Mutating a nanobody against ribosomal protein uL29c

The starting design was a 124-residue nanobody that the prediction could not place on its target with any confidence. That target was the large ribosomal subunit protein uL29c from Nemaliophycidae. Nothing was measured in a lab, and every structure and effect described here was computed.

Target sequence: MKILSSSTIRTLDSKQIQVEIVNLKKILFDFRLKQATRQSIKPHLIQMYKRQLARVMTIEHQQNIGKNLST

Starting nanobody: QVQLVESGGGSVQAGGSLRLSCAASGSTSSIRIMAWFRQAPGKGREGVAVIDKYGNSVDAVKGRFTISQDNAKNTLYLQMNSLKPEDTAMYYCAASGVLFELGSSFSDEDFLYWGQGTQVTVSS

Structure prediction before any mutation:
Amino acid sequence: MKILSSSTIRTLDSKQIQVEIVNLKKILFDFRLKQATRQSIKPHLIQMYKRQLARVMTIEHQQNIGKNLST
Amino acid sequence: QVQLVESGGGSVQAGGSLRLSCAASGSTSSIRIMAWFRQAPGKGREGVAVIDKYGNSVDAVKGRFTISQDNAKNTLYLQMNSLKPEDTAMYYCAASGVLFELGSSFSDEDFLYWGQGTQVTVSS
């Protein structure tokens, strides 16, 4: 199964993008707590969520750059 | 955290139908994709169907199983028709907090949250 649909993420408005960023950060924070308490988490899942967060933040930044350049 | 609880499993004769349910609780607003998996004795766990939060779905048991969801009830369903003895397996509900590109094969390694499973037994 491929992770991420950039086309789906690009259809979100700025409010929905922020919701996705908050959700991903919350999940990644939970991973850090599990690591700090030596609980097992598959490294593949950690990397998958990190990559999704980076993609969503990149799309947010691209949308913000487009707004700034048009002024 | 998300908790998933499957129900609706049981024994049925070949040709029969069953409807499985999976109730999600906890931080359910973080769920983006839900899926059904199954594992027969002595075999690996395999994907049965997947559905995203937008209603797009893919199944691996073409024409016999239908995945659906009721977002208001945070419940995932699997309608199983024309059951065969080879459908005998433990059926698992799974959830992911990321969006996957549907139309590709899906792997159990990509899902973060899992239920305990419900047994489906199809006798000839």
């Amino acid at each position: 199964m491929k992770i991420l649909s950039s086309s789906t993420i690009r259809t979100l408005d700025s409010k929905q993008i922020q919701v996705e960023i908050v959700n991903l950060k919350k999940i990644l924070f939970d991973f850090r707590l599990k690591q700090a308490t030596r609980q097992s988490i598959k490294p593949h899942l950690i990397q998958m969520y990190k990559r999704q967060l980076a993609r969503v933040m990149t799309i947010e930044h691209q949308q913000n750059i487009g707004k700034n350049l048009s002024t | 955290q998300v908790q998933l609880v499957e129900s609706g499993g049981g024994s049925v004769q070949a040709g029969g139908s069953l409807r499985l349910s999976c109730a999600a609780s906890g931080s359910t607003s973080s769920i983006r994709i839900m899926a059904w998996f199954r594992q027969a004795p002595g075999k690996g766990r395999e994907g049965v169907a997947v559905i995203d939060k937008y209603g797009n779905s893919v199944d691996a048991v073409k024409g016999r199983f239908t995945i659906s969801q009721d977002n208001a009830k945070n419940t995932l369903y699997l309608q199983m028709n024309s059951l065969k003895p080879e459908d005998t397996a433990m059926y698992y509900c799974a959830a992911s907090g990321v969006l996957f590109e549907l139309g590709s094969s899906f792997s159990d390694e990509d899902f973060l949250y899992w239920g305990q499973g419900t047994q489906v037994t199809v006798s000839s």

Residues were numbered sequentially along each chain, not by an antibody scheme. Each candidate was made from, and compared with, the best design up to that point, called the reference. Mutated residues always belong to the binder.

The first candidate was S30→K in CDR1, where the serine had no reliable contacts to assign. On this prediction, the mutation would make binding weaker. The binder still lacked a settled position, so contacts offered no explanation.

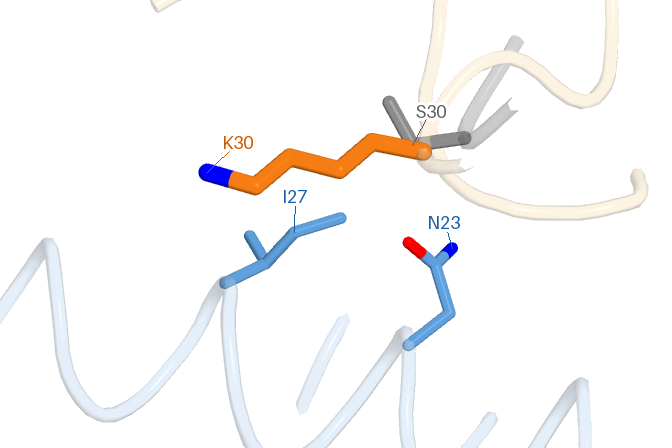
S30→K near target N23 and I27, with the old side chain gray, the new one orange and the target's residues blue. Only one of the repeated predictions is pictured each time, with dashes for its possible hydrogen bonds; the text goes by what most predictions agree on, which may be fewer bonds.

I33→T changed another CDR1 residue with no known partner. Modelling suggested better binding to the target, and this candidate became the reference. The complex now had a definite arrangement, although T33 made no consistent contact in it. The smaller, more polar side chain may have acted indirectly, through the shape of the loops.

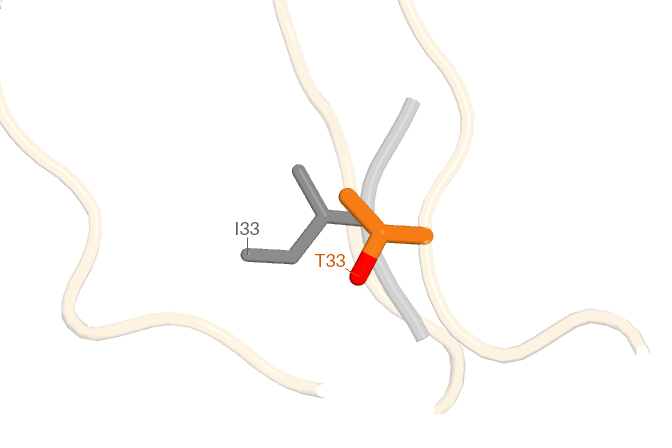
I33→T, with no target residue close enough to be drawn.

L112→Q replaced a CDR3 leucine that rested against the target's F31. Predicted affinity was reduced, and the mutation was dropped. The binder's placement became uncertain again, plausibly because a polar amide is a poorer partner than leucine for an aromatic ring.

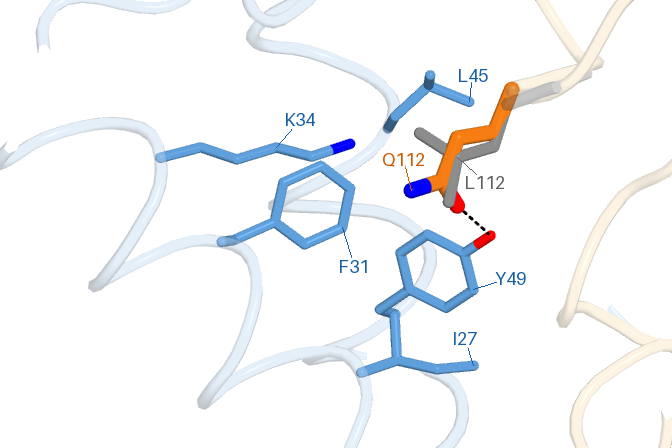
L112→Q among target I27, F31, K34, L45 and Y49.

Next came S30→G + L99→I. The serine had a backbone hydrogen bond to the target's N23, while L99 in CDR3 lay against the target's L4 and paired with it backbone to backbone. With both swapped in, the design ended up a weaker binder in the model. G30 only grazed N23, and I99 instead met the target's T8 and made a backbone hydrogen bond to its Q52. Neighbouring CDR3 contacts shifted too. Glycine's flexibility or isoleucine's branching could each have unsettled a loop.

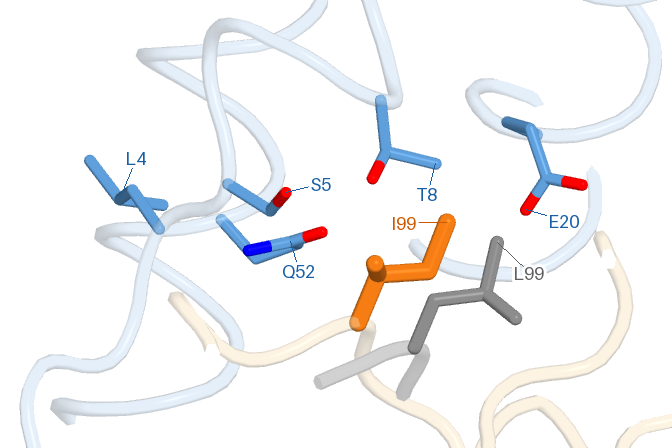
L99→I with target L4, S5, T8, E20 and Q52.

R32→M + L99→I combined the same leucine change with removal of a CDR1 arginine that touched the target's N23 and formed a salt bridge with its E20. Placed in the reference, the pair shifted predicted binding very unfavorably. No dependable arrangement remained. Methionine cannot form that salt bridge, a likely cost, though neither mutation was tested alone.

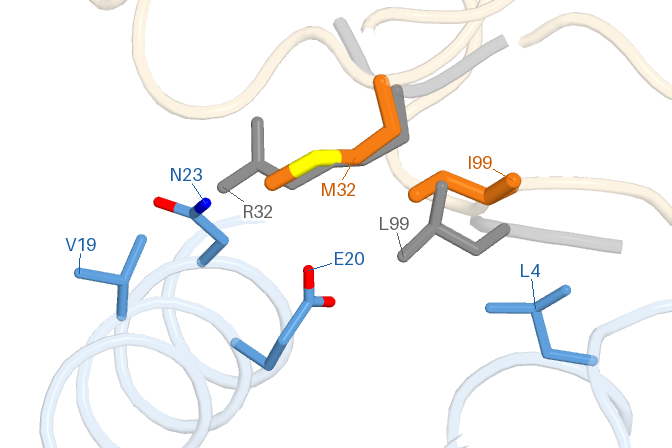
L99→I + R32→M with target L4, V19, E20 and N23.

K53→R + L99→F altered L99 again, along with a CDR2 lysine that just brushed the target's E20. If the binder took on both, its engagement was expected to be impaired. R53 found no lasting partner, while F99 lay against E20 and made a backbone hydrogen bond to the target's Q52. As with isoleucine, the pairing with L4 was gone, suggesting that leucine's particular shape mattered beyond its hydrophobicity.

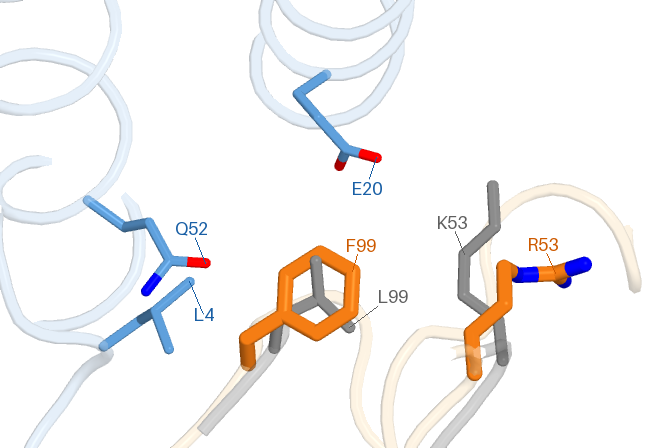
L99→F + K53→R with target L4, E20 and Q52.

E101→Y replaced a CDR3 glutamate at the target's N-terminal loop. It paired backbones with the target's K2, leaned on L4, and hydrogen-bonded to S5 and T8, including the backbone of S5. On this prediction, binding would be much weaker. The complex lost its definition. A carboxylate can accept hydrogen bonds from several directions, which a bulky tyrosine probably could not reproduce.

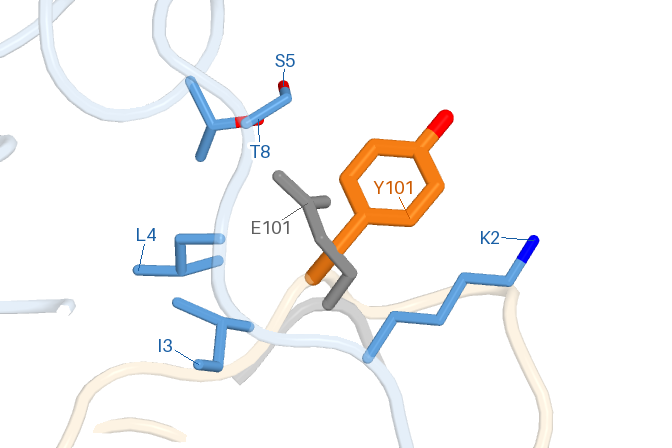
E101→Y beside target K2, I3, L4, S5 and T8.

E101→S + S105→H changed that glutamate together with a CDR3 serine at the fringe of the target's M1. The calculation suggested far poorer binding. Again the binder had no clear placement. Serine is polar but short and uncharged, so it may also have failed to replace the carboxylate, although the histidine could have contributed.

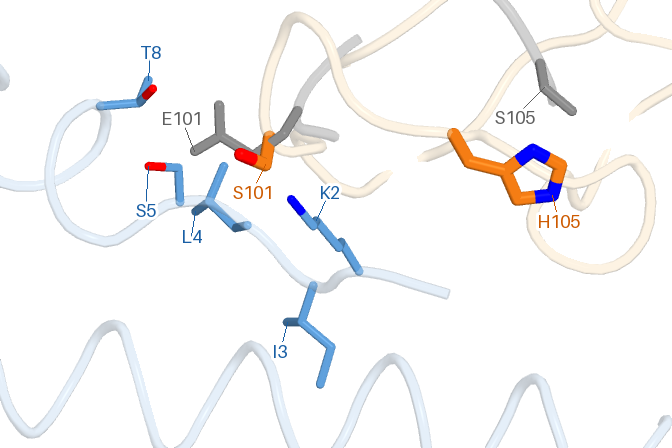
E101→S + S105→H with target K2, I3, L4, S5 and T8.

G97→K + L112→R put positive charges into CDR3. The glycine's backbone had hydrogen-bonded to the target's N23 and Y49, and the leucine had covered its F31. Computed affinity was greatly reduced. No trustworthy complex emerged. Lysine may have crowded a close backbone approach, and arginine, like glutamine earlier, may have suited the hydrophobic contact poorly.

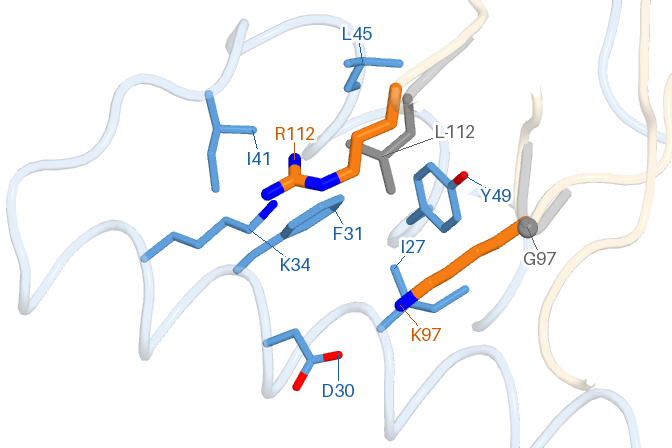
G97→K + L112→R laid onto the earlier design's pose, with target I27, D30, F31, K34, L45 and Y49.

F100→R replaced a CDR3 ring nestled among the target's M1, K2, I3 and M48. With arginine swapped in, the design became a much weaker binder by prediction. Its position could no longer be resolved, probably because a flexible, charged side chain fitted this largely hydrophobic site badly.

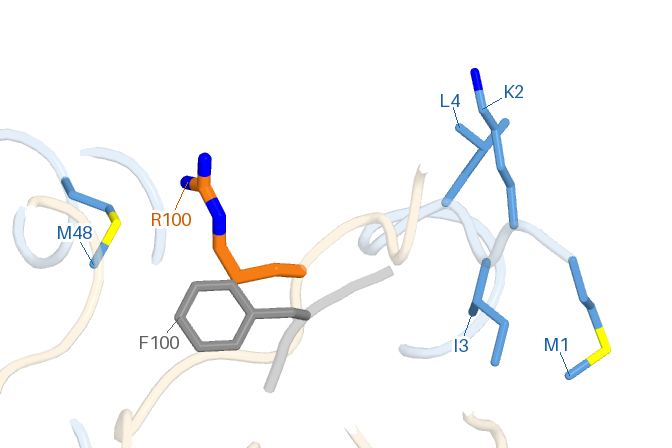
F100→R among target M1, K2, I3, L4 and M48.

F100→I + F106→N changed the same ring and another in CDR3 that touched the target's M1. In the reference, these mutations moved modelled binding sharply for the worse. The placement was again unreliable. Isoleucine kept position 100 hydrophobic, so the ring's size and flatness may matter, but losing F106 could also account for the result.

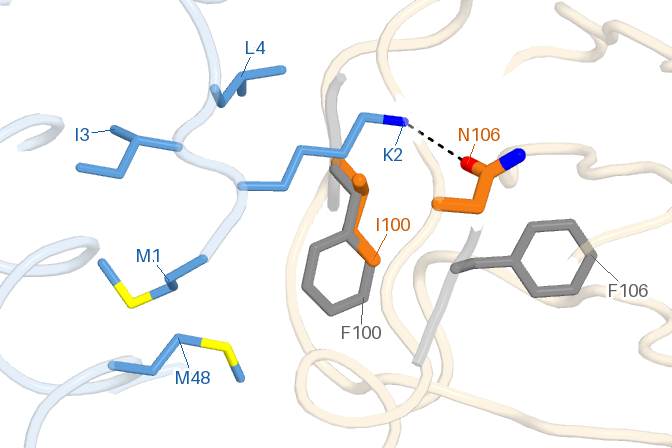
F100→I + F106→N with target M1, K2, I3, L4 and M48.

S30→K + S57→R changed the serine whose backbone bonded to the target's N23 and a CDR2 serine with no regular partner. With both, engagement was predicted to be enhanced, and the candidate became the reference. K30 lay along the target's I27 and formed a salt bridge with its D30, while R57 stayed clear. The binder's S29 picked up a backbone bond to N23 and its Y54 gained contact with the target's E20, though its Q1 lost a bond to the target's K34.

Lysine's hydrocarbon stem and charged tip suit a hydrophobic residue beside an acidic one. Yet S30→K alone had fared worse in the starting design. It may have needed the arrangement that came with T33, or R57 may have helped indirectly.

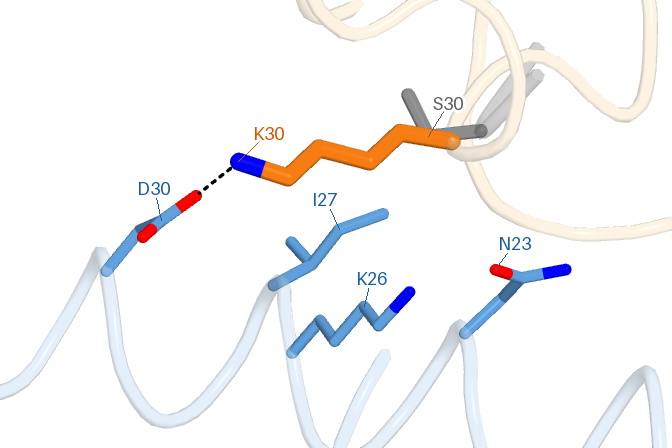
S30→K with target N23, K26, I27 and D30.

R57→S + F100→R reverted the noncontacting arginine and again removed the ring from the site around the target's M1 and M48. On this prediction, binding would be far weaker. The binder lost its defined position. F100→R had done the same alone, so this revealed little about position 57.

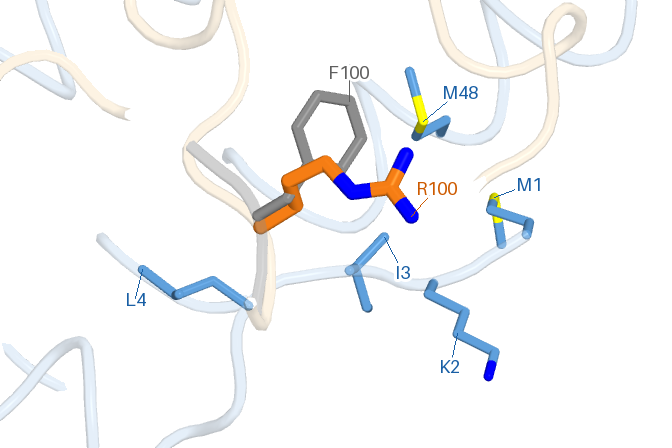
F100→R with target M1, K2, I3, L4 and M48.

G97→E + F106→L replaced the glycine, whose backbone now bonded to the target's Y49, and a ring resting on its M1. Modelling pointed to much poorer binding. L106 still met M1, but E97 touched the target's I27 and made a backbone bond to N23 instead of Y49. CDR3 gained contacts at the target's N terminus, while K30 lost both its partners and S29 lost its bond. A side chain at 97 may have displaced CDR1, consistent with crowding by lysine earlier, though neither change was isolated.

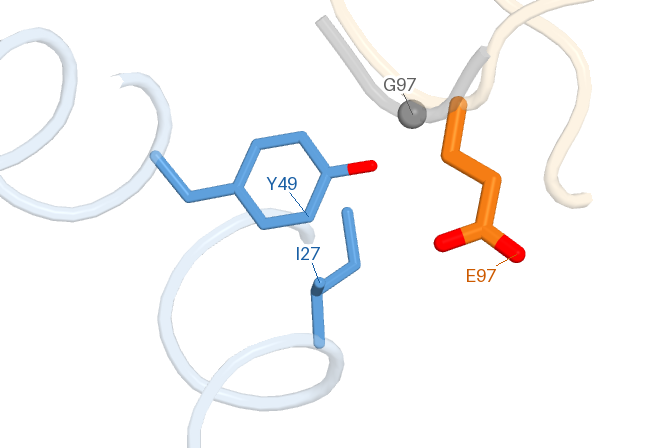
G97→E with target I27 and Y49.

S96→A + G103→S made small changes in CDR3, where the serine hydrogen-bonded to the target's Y49 and the glycine skimmed its M1. Predicted affinity improved, and this became the reference. A96 and S103 touched those same residues only lightly, while the binder's V98 traded contact with the target's M48 for L24. The serine's hydrogen bond was evidently dispensable. A subtle repacking of the loop may have helped, but the contacts did not show which mutation was responsible.

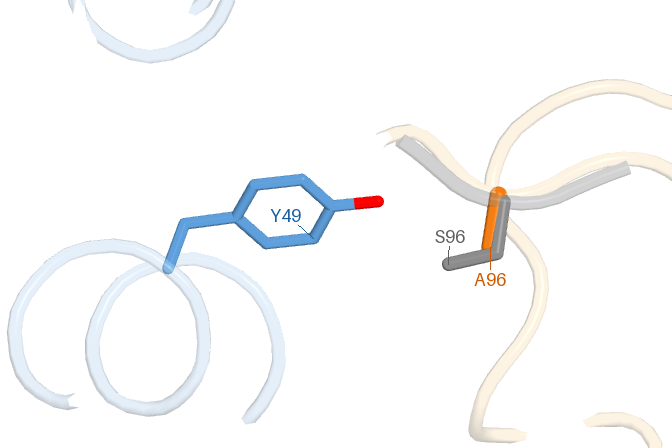
S96→A beside target Y49.

Y54→D replaced a CDR2 tyrosine that lay against the target's L12 and Q16 and hydrogen-bonded to its E20. Swapping in aspartate gave a much weaker binder in the calculation. D54 held no stable contact, and the binder's R32, V98 and L99 each lost one, though E109 gained one. Aspartate was probably too short to replace the ring and may have been repelled by E20.

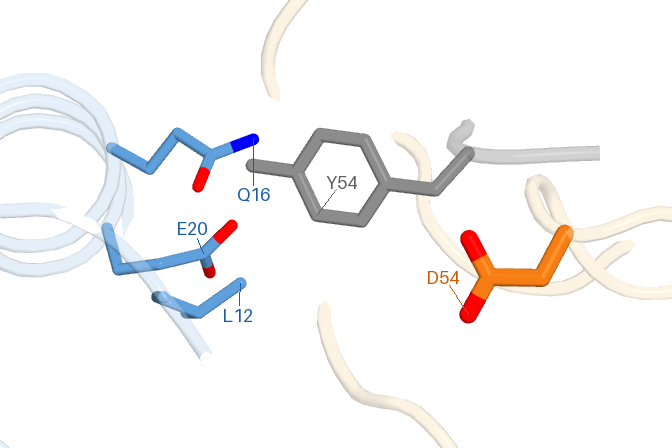
Y54→D with target L12, Q16 and E20.

E109→L changed a CDR3 glutamate with a backbone hydrogen bond to the target's H44. Placed in the reference, it shifted predicted binding very unfavorably. L109 lost that bond and only brushed the target's K42, H44 and L45, while the binder's V98 and E101 also lost contacts. The glutamate may have helped position the loop, or its charge may have suited nearby K42.

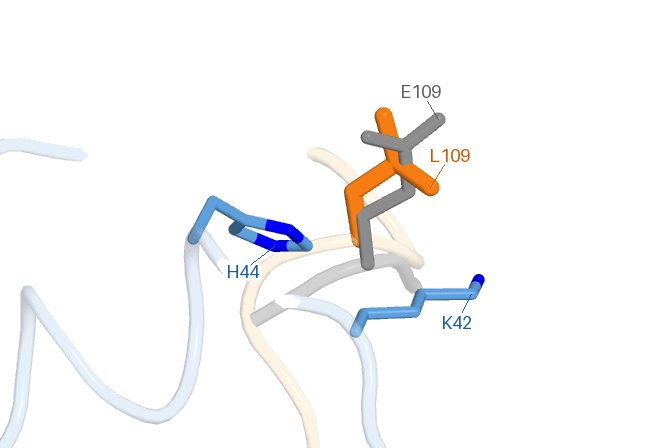
E109→L with target K42 and H44.

Y54→F + F111→L removed the tyrosine hydroxyl near the target's E20 and a CDR3 ring that touched its M1. With both changes, engagement was expected to be severely impaired. F54 kept contact with the target's L12 but not Q16 or E20, and L111 left M1, merely grazing the target's L45. Both replacements at 54 lost the hydrogen bond, suggesting that it mattered, although F111→L may have shared the blame.

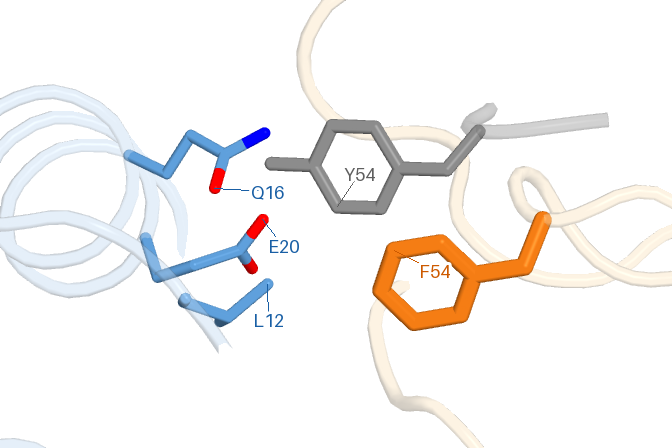
Y54→F with target L12, Q16 and E20.

The best design overall carried S30→K + I33→T + S57→R + S96→A + G103→S. It had a confidently modelled interface and was predicted to bind far better than the start.

Final nanobody: QVQLVESGGGSVQAGGSLRLSCAASGSTSKIRTMAWFRQAPGKGREGVAVIDKYGNRVDAVKGRFTISQDNAKNTLYLQMNSLKPEDTAMYYCAAAGVLFELSSSFSDEDFLYWGQGTQVTVSS

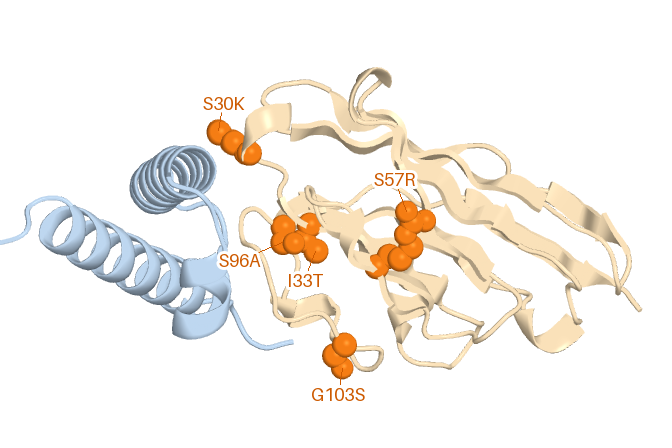
The whole final complex, with the target pale blue, the binder pale orange and side chains that differ from the start as orange spheres.

The predictions favored a binder whose CDR3 gripped the target's N-terminal loop. That meant an aromatic F100 among the target's M1, K2, I3 and M48, a carboxylate at 101 for its S5 and T8, and leucine at 99 against its L4. The binder's V50, F106 and F111 also surrounded M1, and D110 bonded to its backbone, though these positions were never tested individually.

Along the target's helices, the favored design set binder Y54 and R32 against target E20, K30 against I27 and D30, V98 against L24, Y49 and Q52, and L112 against F31. It kept glycine at 97 and glutamate at 109 for backbone bonds to the target's Y49 and H44. Threonine was preferred to isoleucine at 33, despite making no steady contact.

The predictions argued against polar or charged replacements at 100 and 112, aspartate at 54 and loss of the glutamates at 101 and 109. With less certainty, they also disfavored long side chains at 97 and replacing the leucine at 99 or the arginine at 32. The improving candidates all left the main CDR3 anchors intact and changed residues around them.